The target is chromosome partitioning protein ParA from Gammaproteobacteria.

Target sequence, possibly a single domain: MPEQQLRAQLEALQQTLDDPEFDLSAEERRSLEELANNLEARLLVSEANEESVADPSLADGINLLVEDFAERYPTLSATLRNVVQTLSNMGI

Starting antibody Fv, with heavy and light chains each numbered sequentially: VH: QVQLVQSGAEVKKPGASVKVSCKAFGYIEYKDAVHWVRQAPGQGLEWVGWIFLENDLAHYAQKFQGRVTMTRDTSISTAYMELSRLRSDDTAVYYCARPGEGARALGIWGQGTMVTVSS VL: DIQMTQSPSSVSASVGDRVTIACRASESIRRKLNWYQQRPGKAPQLLIYAADTLESGVPSRFSGSGSGTDFTLTINSLQPEDFATYYCQQGRRLLLTFGGGTKLEIK

Backbone model:
């Protein structure tokens, strides 16, 4: 179920943000935290059976982060790529 | 430096609606959402809901679902909370708040708007 | 929703005392626990986020600890300005919830 997949991906992202081994700049940390908030907000809309609104700029922003982390943190980059696919499957 | 300035106090009758505004001044590090929190006289803090500034997504605590609407106008850095079908137990100070240094930690608060609902 | 339970609901103490306030979550919130101070007639102010990180400008006599479900706010060497109501709040779920508050009164 795409909601369950998105919840798992959100948990993985949040665990990365809590992991002190990730050396993130303040700006990088803020971008990922804002993304996590946006994802949880959209997940709550979907879980409440409310209409989701497509937001192409969200996927574009995530894809920039995928590129930014591809070499330094490939597991994080892969998680973000999977988020883009899951959002697409949800019609977002 | 960073300030949230809310609209003034309101006195309403049961059944009416109220719309409270919250205007941001200065730089806010986390720009994702505005939260609304209320406090009835002598009571604790109660989260009402939040609205994302980027995409108008809003979510409300279950007890307010169907009576509250949160909106925003990014061109004037202002968020709004409208509460309808007011009852006497909606009498409270309504705060807007935003994240400061920590995500989901409300570091920046408005001064509060007293809403009094009485016949 | 995640329920937050604070104890005690009130405490009397003297200037110079050490006070400990507890907060319990109904499920694990990892370290996503924030503490607020509210003086009478004022908006709340954030003291601590992420369980133990002091907000800028908060005196070092305030400290936080805990993870999972059990958290503690400690105020060392109480000052006159510390007599206020304190709230915990979870940030684990975006639908935020607050504890019921702890009123700290001068003895």

Every structure and binding outcome here comes from prediction, not measurement.

## Step 1: heavy Arg104

The edit is methionine in place of heavy Arg104, which packs against and hydrogen-bonds to target Asn37 and forms a salt bridge with target Glu40. The binder bearing it is predicted to fall far short of the running best, the starting design. It cannot be placed reliably on the target, so no contacts explain the drop.

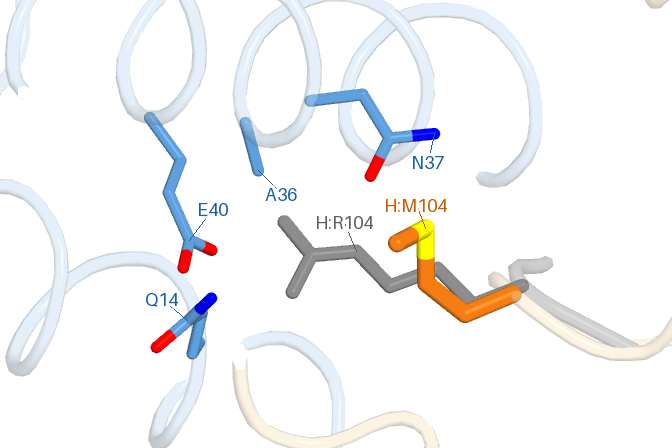
Methionine (orange) in place of heavy Arg104 (gray), laid onto the earlier pose, with target Asn37 and Glu40 (blue). Here and below, any dashes link polar atoms that lie close in one sampled model; the discussion ignores those that don't recur across predictions.

## Step 2: light Arg30

Tyrosine goes in place of light Arg30, which forms salt bridges with target Glu11 and Asp18. This variant is predicted to engage the target about as strongly as the running best, which stays. Tyrosine only grazes target Asp18, suggesting that the bridges are dispensable.

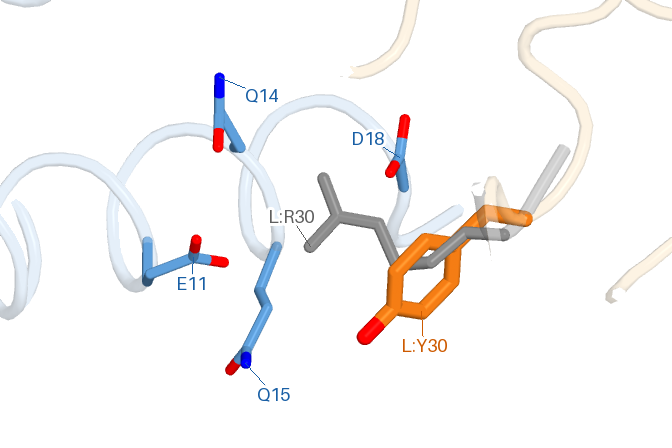
Tyrosine in place of light Arg30, with target Glu11 and Asp18.

## Step 3: heavy Arg104

Tyrosine goes in place of heavy Arg104, the partner of target Asn37 and Glu40. Predicted affinity falls, and the edit is dropped. The ring packs against those residues and hydrogen-bonds to target Glu40, while light Lys32 loses its salt bridge to target Asp18. Bulk without positive charge may fit poorly here.

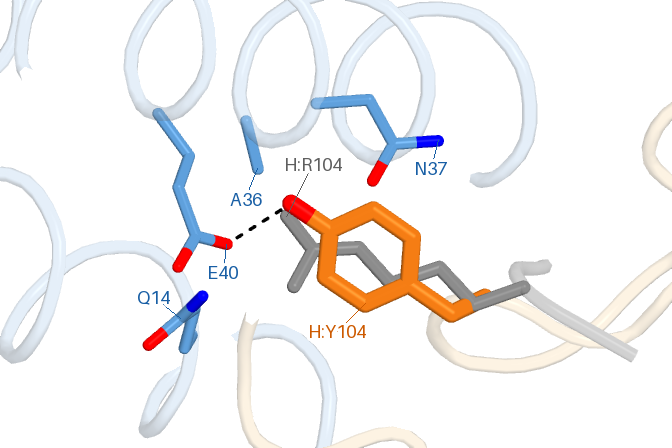
Tyrosine in place of heavy Arg104, with target Asn37 and Glu40.

## Step 4: light Arg92

The edit is lysine in place of light Arg92, which forms a salt bridge with target Glu11. The binder bearing it is predicted to perform like the running best, which stays. Lysine only brushes target Glu11 and Glu40, so the bridge appears to add little.

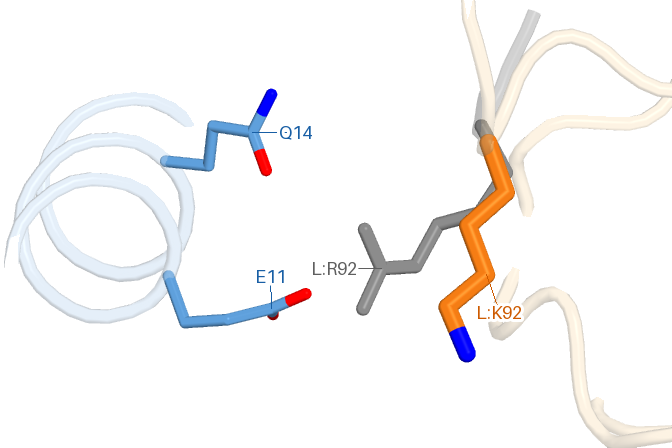
Lysine in place of light Arg92, with target Glu11 and Gln14.

## Step 5: heavy Phe52

Glutamate goes in place of heavy Phe52, which rests against target Asn37, Asn38 and Ala41. This variant is predicted to engage far less strongly than the running best and is dropped. No dependable pose emerges, but a charged group plausibly substitutes poorly for a ring lying on a helix.

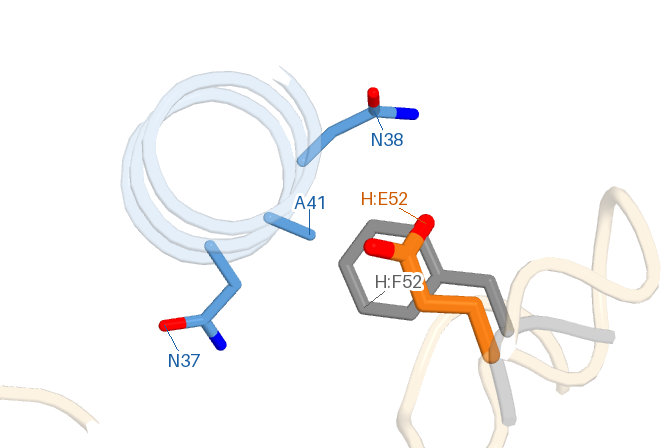
Glutamate in place of heavy Phe52, with target Asn37, Asn38 and Ala41.

## Step 6: heavy Asp56

The binder takes glycine in place of heavy Asp56, which has no persistent target contact. Computed affinity rises, and this becomes the running best. Glycine makes no lasting contact either, so contacts do not explain the gain. Loop flexibility or less negative charge near an acidic target might.

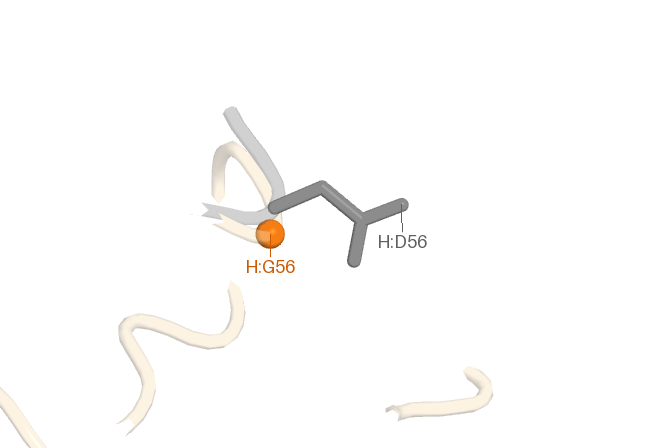
Glycine in place of heavy Asp56, with no target residue close enough to draw.

## Step 7: heavy Tyr30 and His59

The edits are aspartate in place of heavy Tyr30, currently without a stable contact, and tryptophan in place of heavy His59, which touches target Leu44. The binder bearing them is predicted to underperform the running best by a wide margin, and neither is kept. Tryptophan spreads over target Leu44, Val45 and Ala48, while aspartate finds no partner. Added charge or bulk could be responsible, but the edits are not separated.

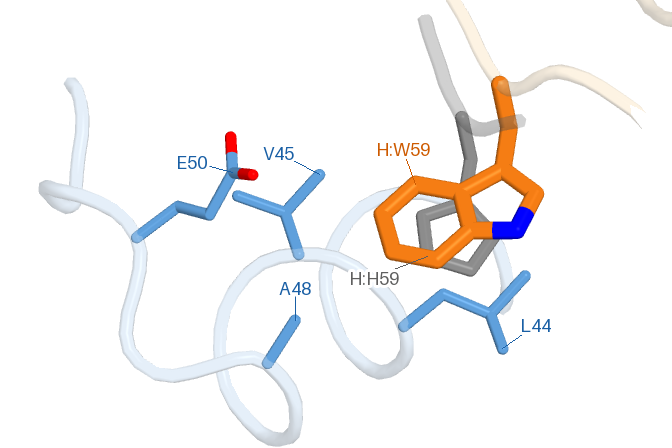
Tryptophan in place of heavy His59, with target Leu44, Val45 and Ala48.

## Step 8: light Arg93 and Leu94

Serine goes in place of light Arg93, which sits near the like-charged target Arg7, and isoleucine in place of light Leu94, which packs against target Glu40, Ala41 and Leu44. This variant is predicted to engage less strongly than the running best and is dropped. Serine hydrogen-bonds to target Glu40. Isoleucine keeps leucine's backbone hydrogen bond to that residue but trades target Ala41 for Asn37. Its branching may fit less well, though either edit could carry the cost.

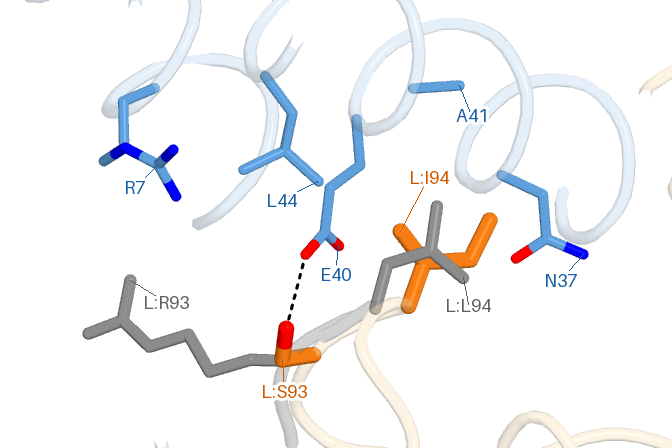
Serine in place of light Arg93 and isoleucine in place of light Leu94, with target Arg7, Glu40 and Leu44.

## Step 9: heavy Glu54

The binder takes leucine in place of heavy Glu54, which only skims target Asn38. Modelled affinity falls sharply, and the running best stays. Leucine holds no lasting contact and may be left exposed, but the contacts do not account for so large a loss.

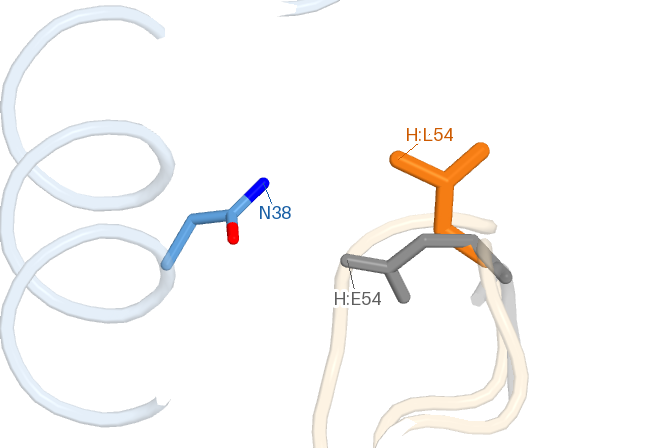
Leucine in place of heavy Glu54, with target Asn38.

## Step 10: heavy Arg104

The edit is threonine in place of heavy Arg104, which hydrogen-bonds to target Asn37 and pairs with target Glu40. The binder bearing it is predicted to outperform the running best and replaces it. Threonine scarcely reaches target Asn37, but backbone hydrogen bonds appear from heavy Glu101 to target Arg30 and from heavy Ala103 to target Asn37. A small side chain may let the loop settle against the helix as methionine and tyrosine cannot.

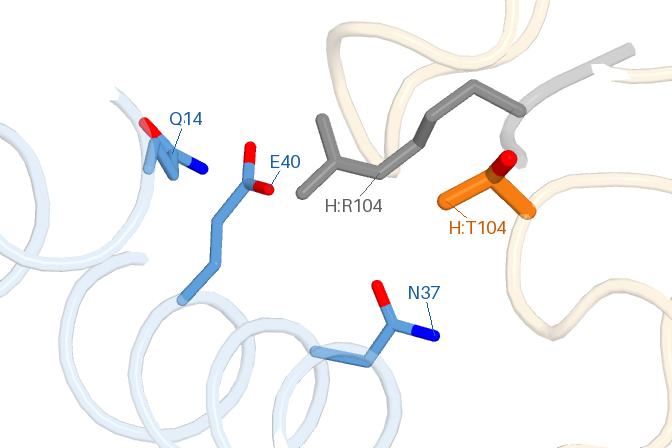
Threonine in place of heavy Arg104, with target Gln14, Asn37 and Glu40.

## Step 11: heavy Phe52 and light Arg93

Tyrosine goes in place of both heavy Phe52, now resting on target Ala41, and light Arg93, which grazes target Glu40. This variant is predicted to engage more strongly than the running best, and both edits carry forward. Heavy Tyr52 covers target Asn38 and Ala41, light Tyr93 lies against target Glu40, and heavy Asn55 gains a hydrogen bond to target Asp55. Broader packing probably helps, though neither edit can be credited alone.

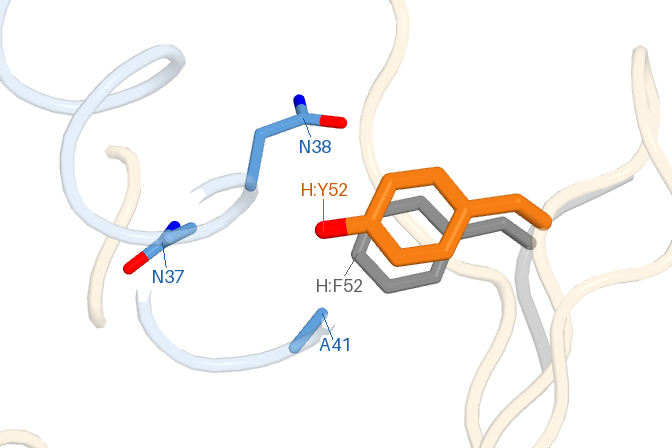
Tyrosine in place of heavy Phe52, with target Asn37, Asn38 and Ala41.

## Step 12: heavy Ala103

The binder takes tyrosine in place of heavy Ala103, which nestles against target Arg30 and Glu33 and makes backbone hydrogen bonds to target Glu33 and Asn37. Predicted affinity falls, and the edit is dropped. Tyrosine keeps only the packing against target Glu33, so its bulk likely holds the loop away from the helix.

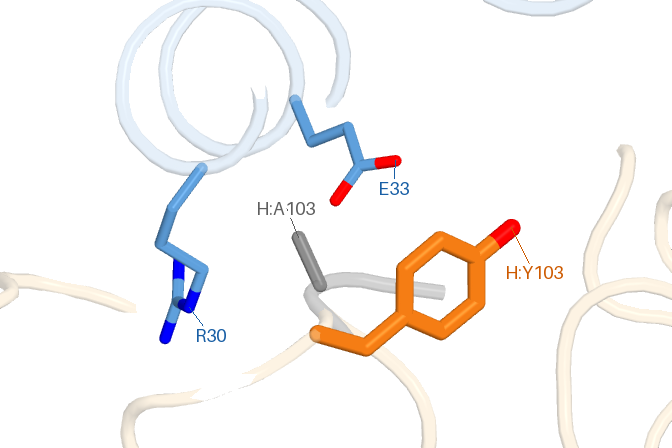
Tyrosine in place of heavy Ala103, the old binder laid onto the new pose, with target Arg30 and Glu33.

## Step 13: heavy Tyr52

The edit is histidine in place of heavy Tyr52, which covers target Asn38 and Ala41. The binder bearing it is predicted to trail far behind the running best, which stays. Histidine hardly meets target Ala41, and heavy Asn55 and Leu57 lose contact with target Asp55 and Ala41, respectively. As glutamate also suggests, this site seems to need a larger, less polar ring.

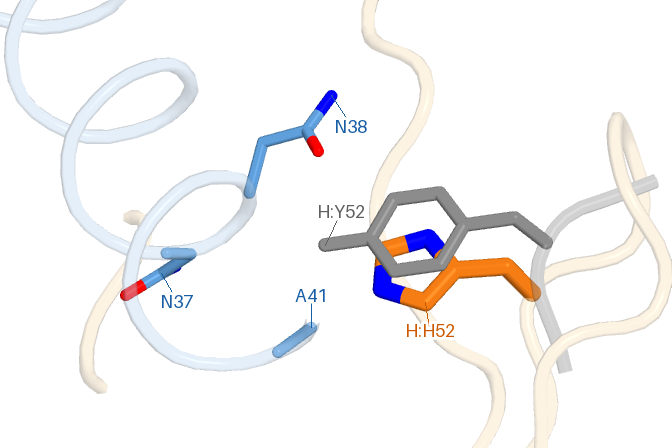
Histidine in place of heavy Tyr52, with target Asn37, Asn38 and Ala41.

## Step 14: light Arg92

Lysine again goes in place of light Arg92, still paired with target Glu11. This variant is predicted to engage about as strongly as the running best and is not kept. Lysine loses the salt bridge and merely brushes target Glu40, again implying that the bridge is optional.

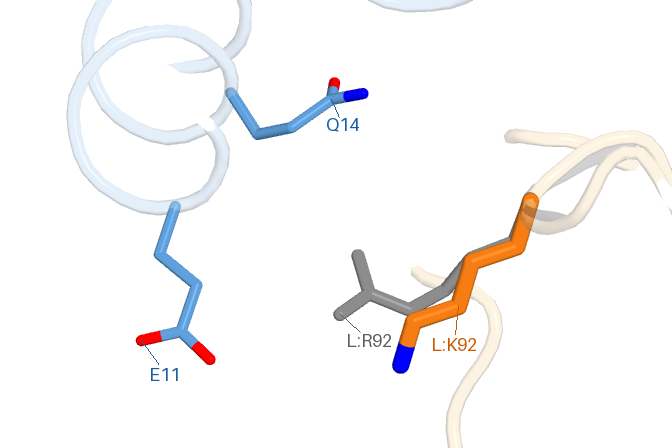
Lysine in place of light Arg92, with target Glu11 and Gln14.

## Step 15: heavy Tyr30

The binder takes threonine in place of heavy Tyr30, which now leans on target Arg30 and Glu34. Computed affinity holds roughly steady, and the running best stays. Threonine has no stable contact, but a new backbone hydrogen bond between heavy Lys31 and target Asn38 may compensate.

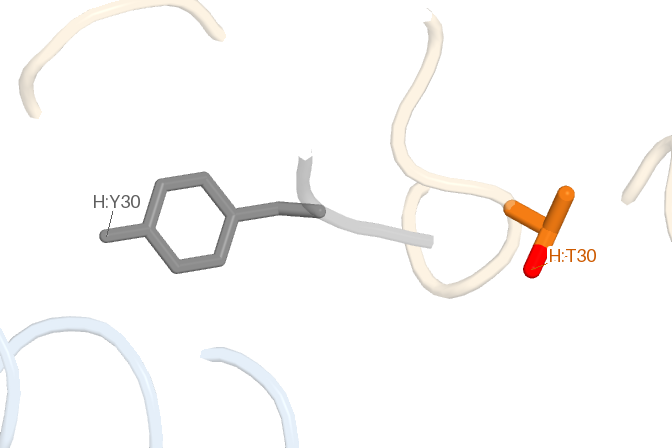
Threonine in place of heavy Tyr30, the old binder laid onto the new pose, with no target residue close enough to draw.

## Step 16: heavy Asp32

The edit is asparagine in place of heavy Asp32, which forms a salt bridge with target Arg30. The binder bearing it is predicted to greatly underperform the running best and is dropped. Asparagine finds no lasting partner, and heavy Lys31 loses its backbone hydrogen bond to target Glu34. Since size hardly changes, the charge is probably what matters.

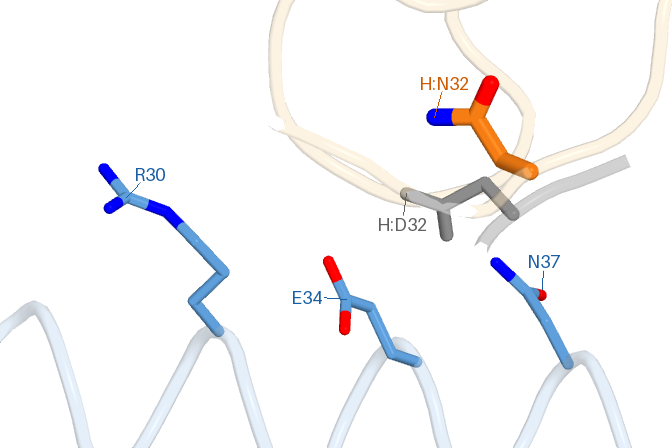
Asparagine in place of heavy Asp32, with target Arg30, Glu34 and Asn37.

## The overall best

The best design comes from step 11 and carries heavy Tyr52, Gly56 and Thr104 with light Tyr93. It is predicted to bind far better than the start.

Final sequence: VH: QVQLVQSGAEVKKPGASVKVSCKAFGYIEYKDAVHWVRQAPGQGLEWVGWIYLENGLAHYAQKFQGRVTMTRDTSISTAYMELSRLRSDDTAVYYCARPGEGATALGIWGQGTMVTVSS VL: DIQMTQSPSSVSASVGDRVTIACRASESIRRKLNWYQQRPGKAPQLLIYAADTLESGVPSRFSGSGSGTDFTLTINSLQPEDFATYYCQQGRYLLLTFGGGTKLEIK

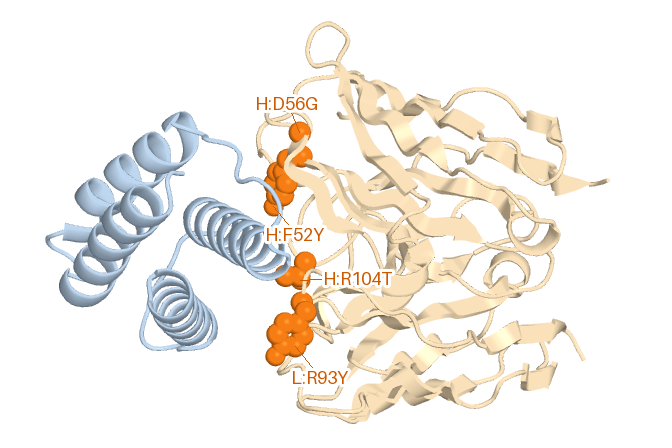
The final complex, target pale blue and binder pale orange, with side chains that differ from the start as orange spheres.

## What this target wants

The predictions favor a binder that lies close along the target helix from Arg30 to Val45. They favor a negative charge at heavy 32 facing target Arg30, tyrosine or phenylalanine at heavy 52 over target Ala41, and small residues at heavy 103 and 104 that leave room for backbone hydrogen bonds. Heavy Trp50, Leu57 and His59 and light Tyr93, Leu94 and Leu95 supply further packing. Glutamate at heavy 54 and glycine at heavy 56 are preferred for reasons the contacts leave open.

Light Arg30, light Arg92 and heavy Tyr30 each tolerate the single edits tried. The predictions argue against neutralizing heavy Asp32, and against glutamate or histidine at heavy 52, leucine at heavy 54, and bulky uncharged side chains at heavy 103 or 104.